The binder covers a surface of strands and adjoining loops on a cyanovirin-N domain-containing protein from leotiomyceta. This patch of the target mixes acidic side chains and arginines with alanines, valines and other nonpolar residues.

Target sequence: MSFHLTAESLRLEENHILSAQLRNADGELVDSSIDLNTIIGNVDGRLEWGGQNFSESAEEVQFGIESENDVPVLRALLKKAGEECAAADVNLSERIVNENGAFVFV

Starting minibinder, 88 residues: MLEEIRRLYEETRGLVFTLEEAKEYAKQLKNVRLEEAKSVEYNGNPVPDLLILDENGEVVQIFPRFPSGKMFFQEGPFRRFEARERRQ

Backbone model:
């Protein structure tokens, strides 16, 4: 299940902090955040899981719920080698889940 | 349609477009139309995405828009569409 379905006030802060109130196993909302710079990197203009510090080489970073697919998408304009930029996106629910009110990288 | 969408994605992966360029790429698909998304909001910029719809009104691709107005050909919808075709 995509984590946004059990979240309130879901937002991206400082271009790299995913924050929300997540519903835990008891049904209660708990404040939670995850620093995407610890789990996502920029590899030659692509967002790569398991990397680090993607936002340090990114511009126009955005996060939102893509209504057509109902998925939580991170979008960015990433710097490549040689000063060119590449547009990239990733569905954050591919590797991030709500586990008992906490964001977990899986 | 799937092969045409795949080709367009592969040709444009990572590139940014103007609106006119996005329209030109969409013309390579047969029997589609373009439409602005009605309720897409992204952090810090509520600029609608541009949707490509088929004859049945199904979204087959999305052109996301950055706050600057730059657009790109999104991978995600293409991959979900591809997966559905293979399972049938």

The structures here are computed, and the rankings come from predictions about the interface, not from measurements of affinity. Each variant makes one swap in the template, meaning the best binder design so far.

At the start, the binder touches the target mostly through loops. Its Tyr42, Asp49, Pro64 and Phe66 gather around target Arg75, while its Ser68 reaches target Glu60 and its Phe72 and Gln74 meet target Asp89.

## Variant 1: Glu41

What happens on changing glutamate 41 to phenylalanine?

The variant ranks higher. Glu41 only grazes target Gly64 and Ile65, whereas the ring lies along the target strand from Gln62 to Glu66 and reaches Val73 and Arg75. That broad cover probably outweighs the loss of a backbone hydrogen bond between binder Asn43 and target Phe63. Phe41 enters the template.

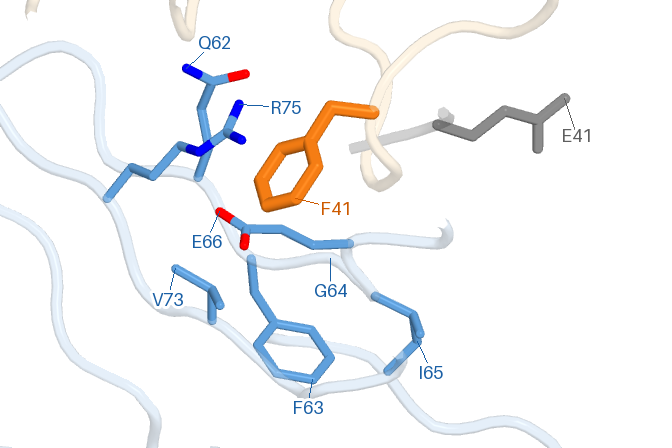
Glutamate 41 (gray) to phenylalanine (orange), with target Gln62 through Glu66, Val73 and Arg75 in blue. Only one of the repeated predictions is pictured each time, with dashes for its possible hydrogen bonds; only those that persist from model to model count as bonds in the text.

## Variant 2: Pro64

How does proline 64 to aspartate fare?

It is strongly disfavored by the calculation. Pro64 rests against target Arg75, and although aspartate could in principle pair with arginine, the variant cannot be placed reliably on the target. Proline's rigid, nonpolar ring may matter more than a complementary charge. Pro64 stays.

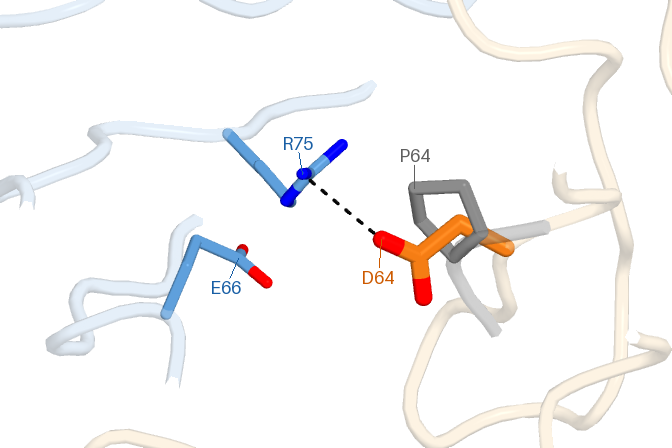
Proline 64 to aspartate, with target Glu66 and Arg75.

## Variant 3: Phe72

Where does phenylalanine 72 to isoleucine rank?

Far lower, so Phe72 remains. The ring covers target Arg75, Ala87 and Asp89, and with isoleucine no dependable binding arrangement emerges. A shorter side chain that branches beside the backbone may be unable to span this patch, however hydrophobic it is.

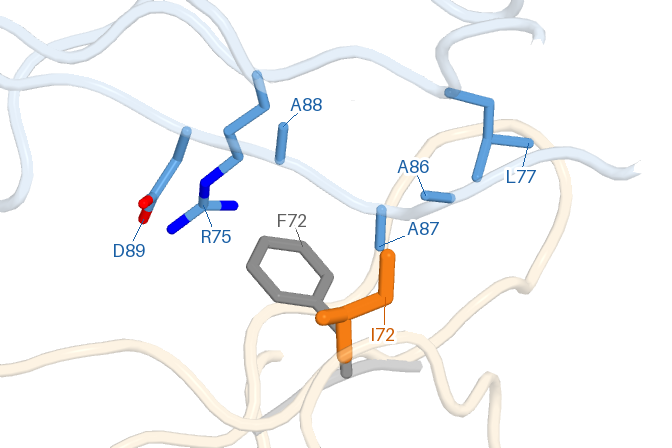
Phenylalanine 72 to isoleucine, overlaid on the template's pose beside target Arg75, Ala87 and Asp89.

## Variant 4: Arg13

What follows from arginine 13 to isoleucine?

Predicted binding is much weaker. Binder Arg13 sits near target Arg46, so the swap removes a pairing of like charges, yet the binder's placement becomes uncertain. The contacts do not explain this, and the template keeps its arginine.

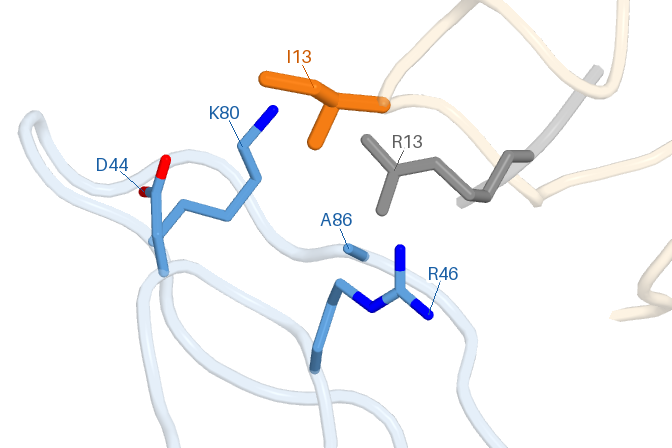
Arginine 13 to isoleucine, overlaid on the template's pose near target Asp44, Arg46 and Lys80.

## Variant 5: Gly14

What is the effect of glycine 14 to serine?

The variant ranks worse. Gly14 makes a backbone-to-backbone hydrogen bond with target Ala87, while serine merely brushes target Cys85 and Ala86. The binder shifts, and its Gln74 loses a hydrogen bond to target Asp89. Glycine is kept; lacking a side chain probably lets the backbones approach closely.

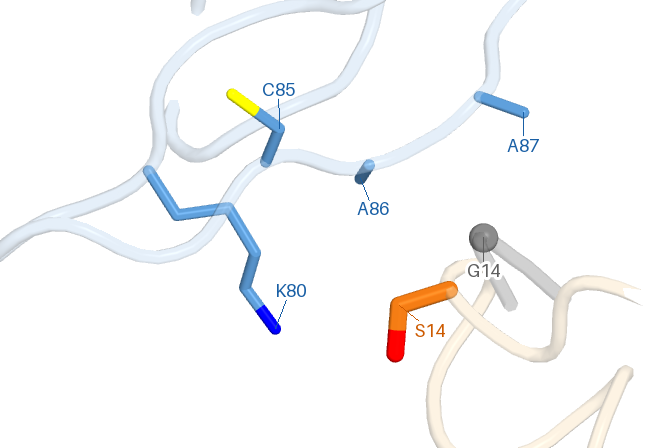
Glycine 14 to serine, with target Cys85, Ala86 and Ala87.

## Variant 6: Gln74

How does glutamine 74 to tyrosine compare with the template?

It ranks lower and is dropped. From its loop, glutamine hydrogen bonds to target Glu66 and Asp89, whereas tyrosine only leans against them. These carboxylates likely gain less from a bulky ring than from a polar partner.

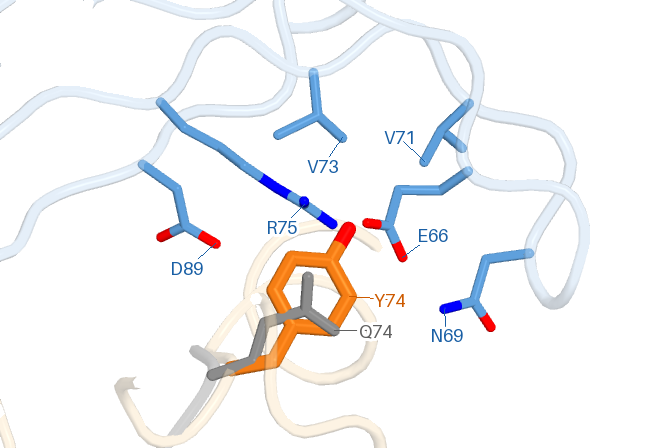
Glutamine 74 to tyrosine, with target Glu66, Arg75 and Asp89.

## Variant 7: Gly76

What does glycine 76 to valine do in the binder's third helix?

Predicted binding is much stronger. Glycine hardly reaches target Asp89, but valine nestles against target Val73, Asp89, Val90 and Asn91. The backbones of binder Val76 and Glu75 now hydrogen bond to that aspartate, though binder Gln74 loses its own bond to it. Valine appears to fill an empty, partly nonpolar space, and it is carried forward.

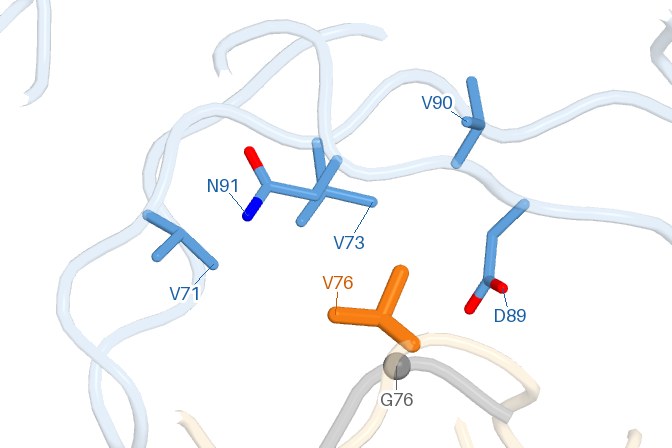
Glycine 76 to valine, with target Val73, Asp89, Val90 and Asn91.

## Variant 8: Ser68

What comes of serine 68 to threonine?

The variant ranks far worse, and serine stays. Both residues hydrogen bond to target Glu60 through backbone and side chain, and threonine also presses against it. The added methyl group might crowd the loop, but the contacts alone do not account for so large a drop.

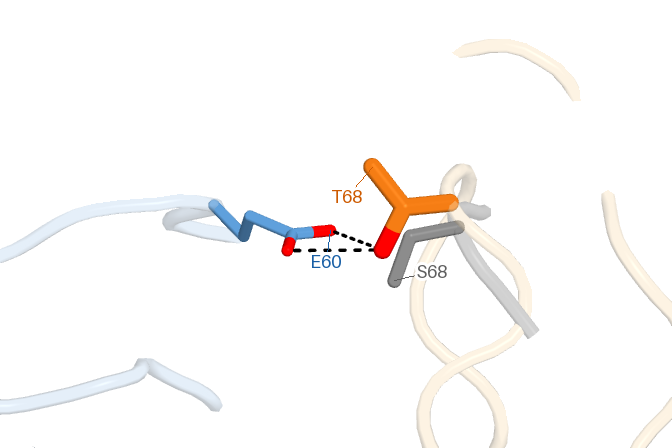
Serine 68 to threonine, beside target Glu60.

## Variant 9: Ser68

And what of serine 68 to lysine?

The calculation strongly disfavors it too. Lysine offers a charge opposite to that of target Glu60, but it replaces serine's hydrogen-bonding hydroxyl, and no convincing complex results. Together with threonine, this suggests a position with little room for anything larger than serine, which is retained.

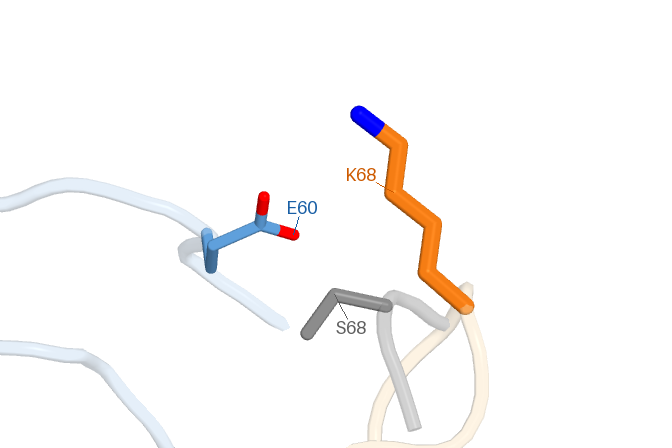
Serine 68 to lysine, beside target Glu60.

## Variant 10: Pro77

How does the design respond to proline 77 to alanine?

It ranks better, and Ala77 joins the template. Either residue only skims target Asn69, so the differences lie elsewhere. Binder Asn43 regains its backbone bond to target Phe63, and binder Gln74 and Arg80 settle against target Asp89 and Asn69 respectively, while binder Ile62 leaves target Glu66. Removing proline may let the third helix seat more comfortably.

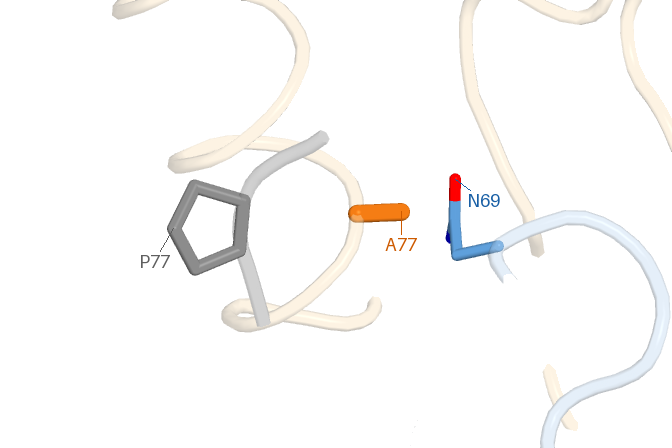
Proline 77 to alanine, near target Asn69.

## Variant 11: Pro67

Does proline 67 to lysine move the ranking?

Hardly at all. Proline's contact with target Gln62 gives way to a backbone hydrogen bond to target Glu60. Meanwhile binder Asn43 loses its bond to target Phe63, and binder Leu51 parts from target Glu68. Gains and losses seem to cancel, and Pro67 is kept.

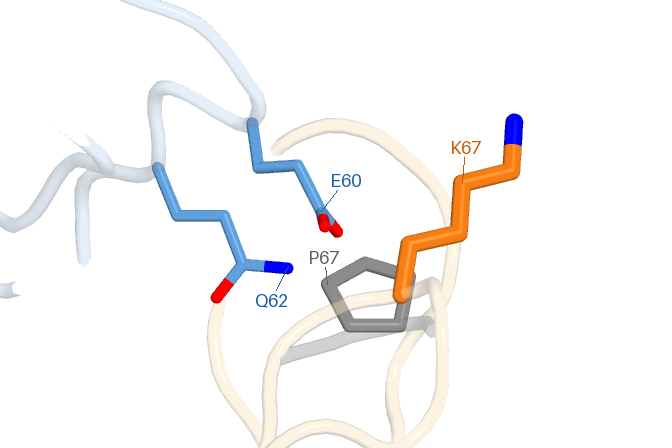
Proline 67 to lysine, with target Glu60 and Gln62.

## Variant 12: Asn43

What results from asparagine 43 to glutamate?

Predicted binding is about the same, so the template stands. Asparagine's backbone hydrogen bond with target Phe63 is replaced by glancing contact with target Gln62 and Phe63. That bond comes and goes among these variants and probably contributes little.

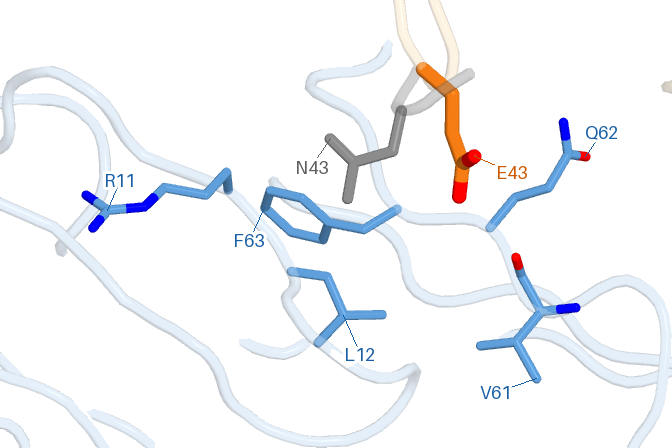
Asparagine 43 to glutamate, with target Val61, Gln62 and Phe63.

## Variant 13: Gln74

Where does glutamine 74 to serine place the design?

It is favored by the calculation. In this template glutamine simply lies against target Asp89, whereas serine hydrogen bonds to it. Binder Phe41 gains contact with target Glu66 and Val73, and binder Ile62 with Glu66, while binder Tyr42 and Asn43 loosen around target Phe63. A small hydroxyl-bearing residue seems to suit the space, and Ser74 is adopted.

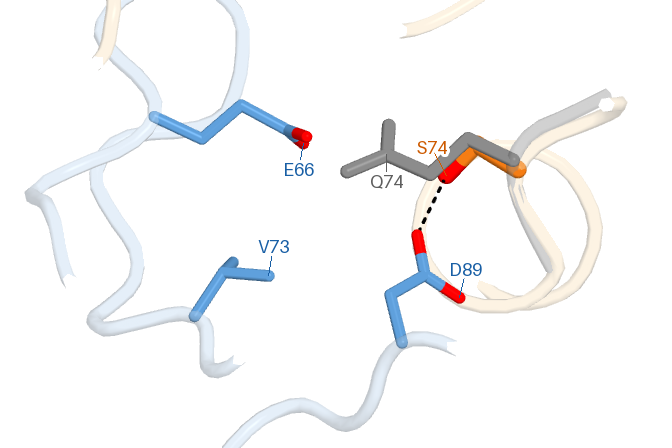
Glutamine 74 to serine, with target Glu66, Val73 and Asp89.

## Variant 14: Phe72

How does phenylalanine 72 to methionine turn out?

It ranks about level with the template, which keeps Phe72. Methionine preserves the contacts with target Ala87, Ala88 and Asp89, though not with Arg75. Its long, flexible chain may supply the reach that isoleucine lacks, so an aromatic ring seems dispensable.

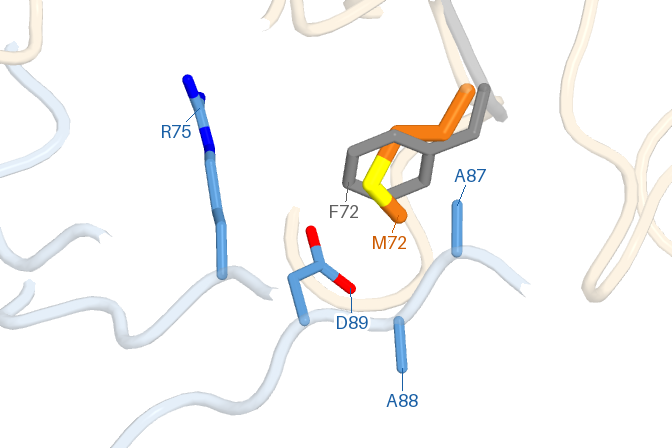
Phenylalanine 72 to methionine, with target Arg75, Ala87, Ala88 and Asp89.

## Variant 15: Arg80

What happens with arginine 80 to asparagine in the third helix?

The ranking is essentially unchanged. Arginine touches target Asn69 and Val71 and hydrogen bonds to the former's backbone, while asparagine just rests on Asn69. Arg80 stays, although its extra reach appears to add little.

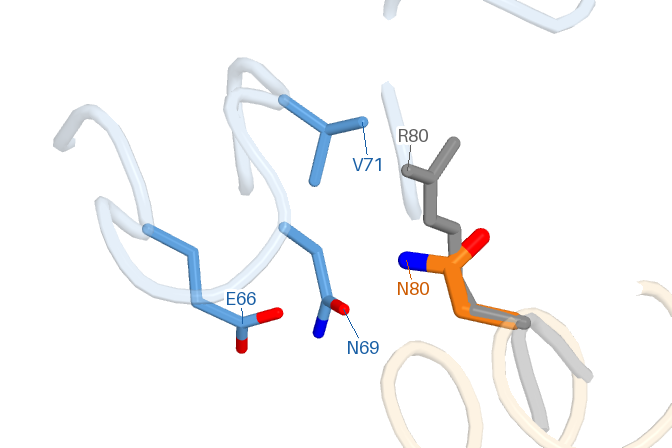
Arginine 80 to asparagine, with target Glu66, Asn69 and Val71.

## Variant 16: Leu51

How is leucine 51 to histidine judged?

The calculation has no clear preference, and leucine remains. From the binder's second strand, either side chain sits against target Glu68, although binder Tyr42 loses touch with target Gln62 in the variant. The position seems to accept polar or nonpolar groups of similar size.

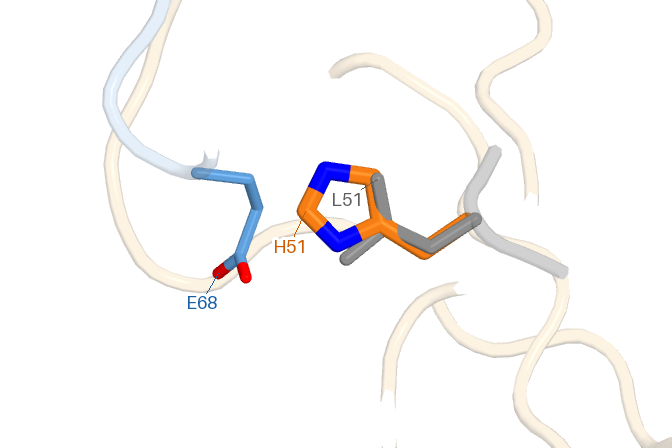
Leucine 51 to histidine, beside target Glu68.

## Variant 17: Pro64

What does proline 64 to glutamine bring?

Predicted binding is weaker. Glutamine keeps proline's contact with target Arg75 and adds hydrogen bonds to it and to target Glu66. Despite further gains at binder Tyr42 and Asn43, binder Phe41 comes away from target Gln62, Ile65 and Glu66. As with aspartate, losing proline may disturb the loop's shape, and the swap is not kept.

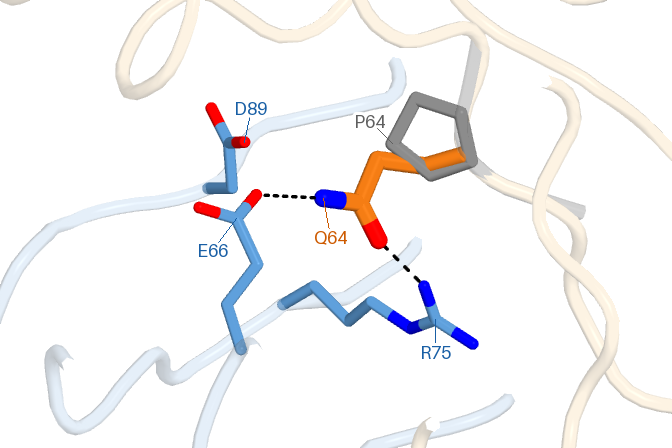
Proline 64 to glutamine, with target Glu66, Arg75 and Asp89.

## Variant 18: Ser74

How does serine 74 to tyrosine rank?

Lower, leaving Ser74 in place. Tyrosine trades the hydrogen bond to target Asp89 for one to Glu66 and spreads over target Val73, Arg75 and Asp89. Binder Phe41 loses target Ile65 and Glu66, and binder Tyr42 loses target Gln62. Tyrosine is disfavored in both templates, suggesting that it is too bulky here.

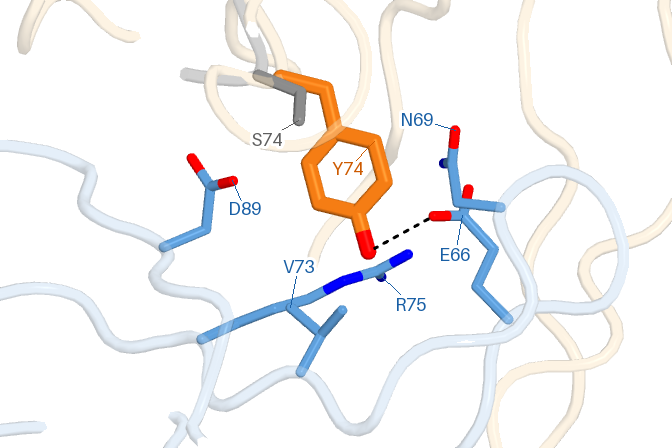
Serine 74 to tyrosine, with target Glu66, Val73, Arg75 and Asp89.

## Variant 19: Asp49

What is the outcome of aspartate 49 to phenylalanine?

The swap is disfavored, and Asp49 stays. Aspartate forms a salt bridge with target Arg75 despite lying near the like charge of target Glu68. The ring only grazes target Glu66 and Glu68, and binder Phe41, Tyr42 and Val59 all lose contacts. The salt bridge is probably worth more than relief from the repulsion.

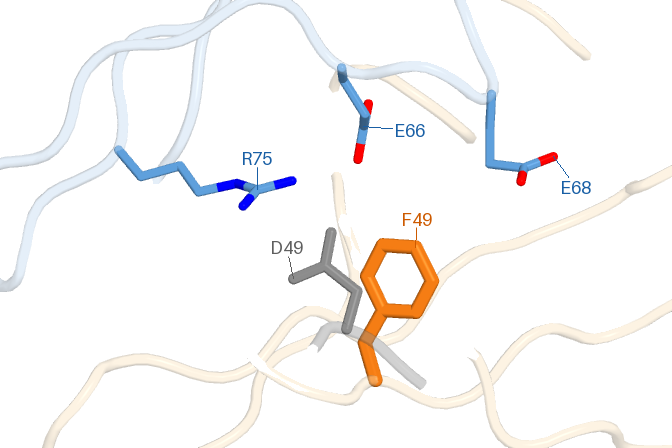
Aspartate 49 to phenylalanine, with target Glu66, Glu68 and Arg75.

## What this target wants

The best design is variant 13, which carries Phe41, Ser74, Val76 and Ala77 and ranks far higher than the start.

Its sequence: MLEEIRRLYEETRGLVFTLEEAKEYAKQLKNVRLEEAKSVFYNGNPVPDLLILDENGEVVQIFPRFPSGKMFFSEVAFRRFEARERRQ

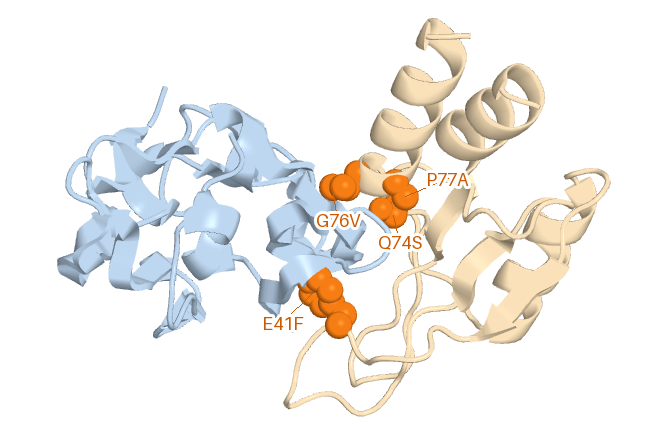
The final complex, with the target in pale blue, the binder in pale orange and side chains that differ from the start as orange spheres.

The predictions favor nonpolar cover over the target's strands: an aromatic ring at binder position 41 along target Gln62 to Glu66, valine at binder 76 beside target Val73 and Val90, and phenylalanine or methionine at binder 72 over target Ala87 to Asp89. They also favor compact polar partners for the target's charges, with binder Asp49 at target Arg75, binder Ser68 at target Glu60 and binder Ser74 at target Asp89.

Elsewhere in the binder, the calculation prefers Gly14, Pro64 and Ala77, probably for reasons of backbone shape, and Arg13 for reasons that remain unclear. Positions 43, 51, 67 and 80 each tolerate the swap tried there.

The binder swaps to avoid, according to the predictions, are isoleucine at 13 or 72, added bulk at 14 or 68, large rings at 49 or 74, and polar replacements for Pro64. Extra contacts at one residue do not ensure stronger predicted binding, especially when other parts of the binder lose theirs.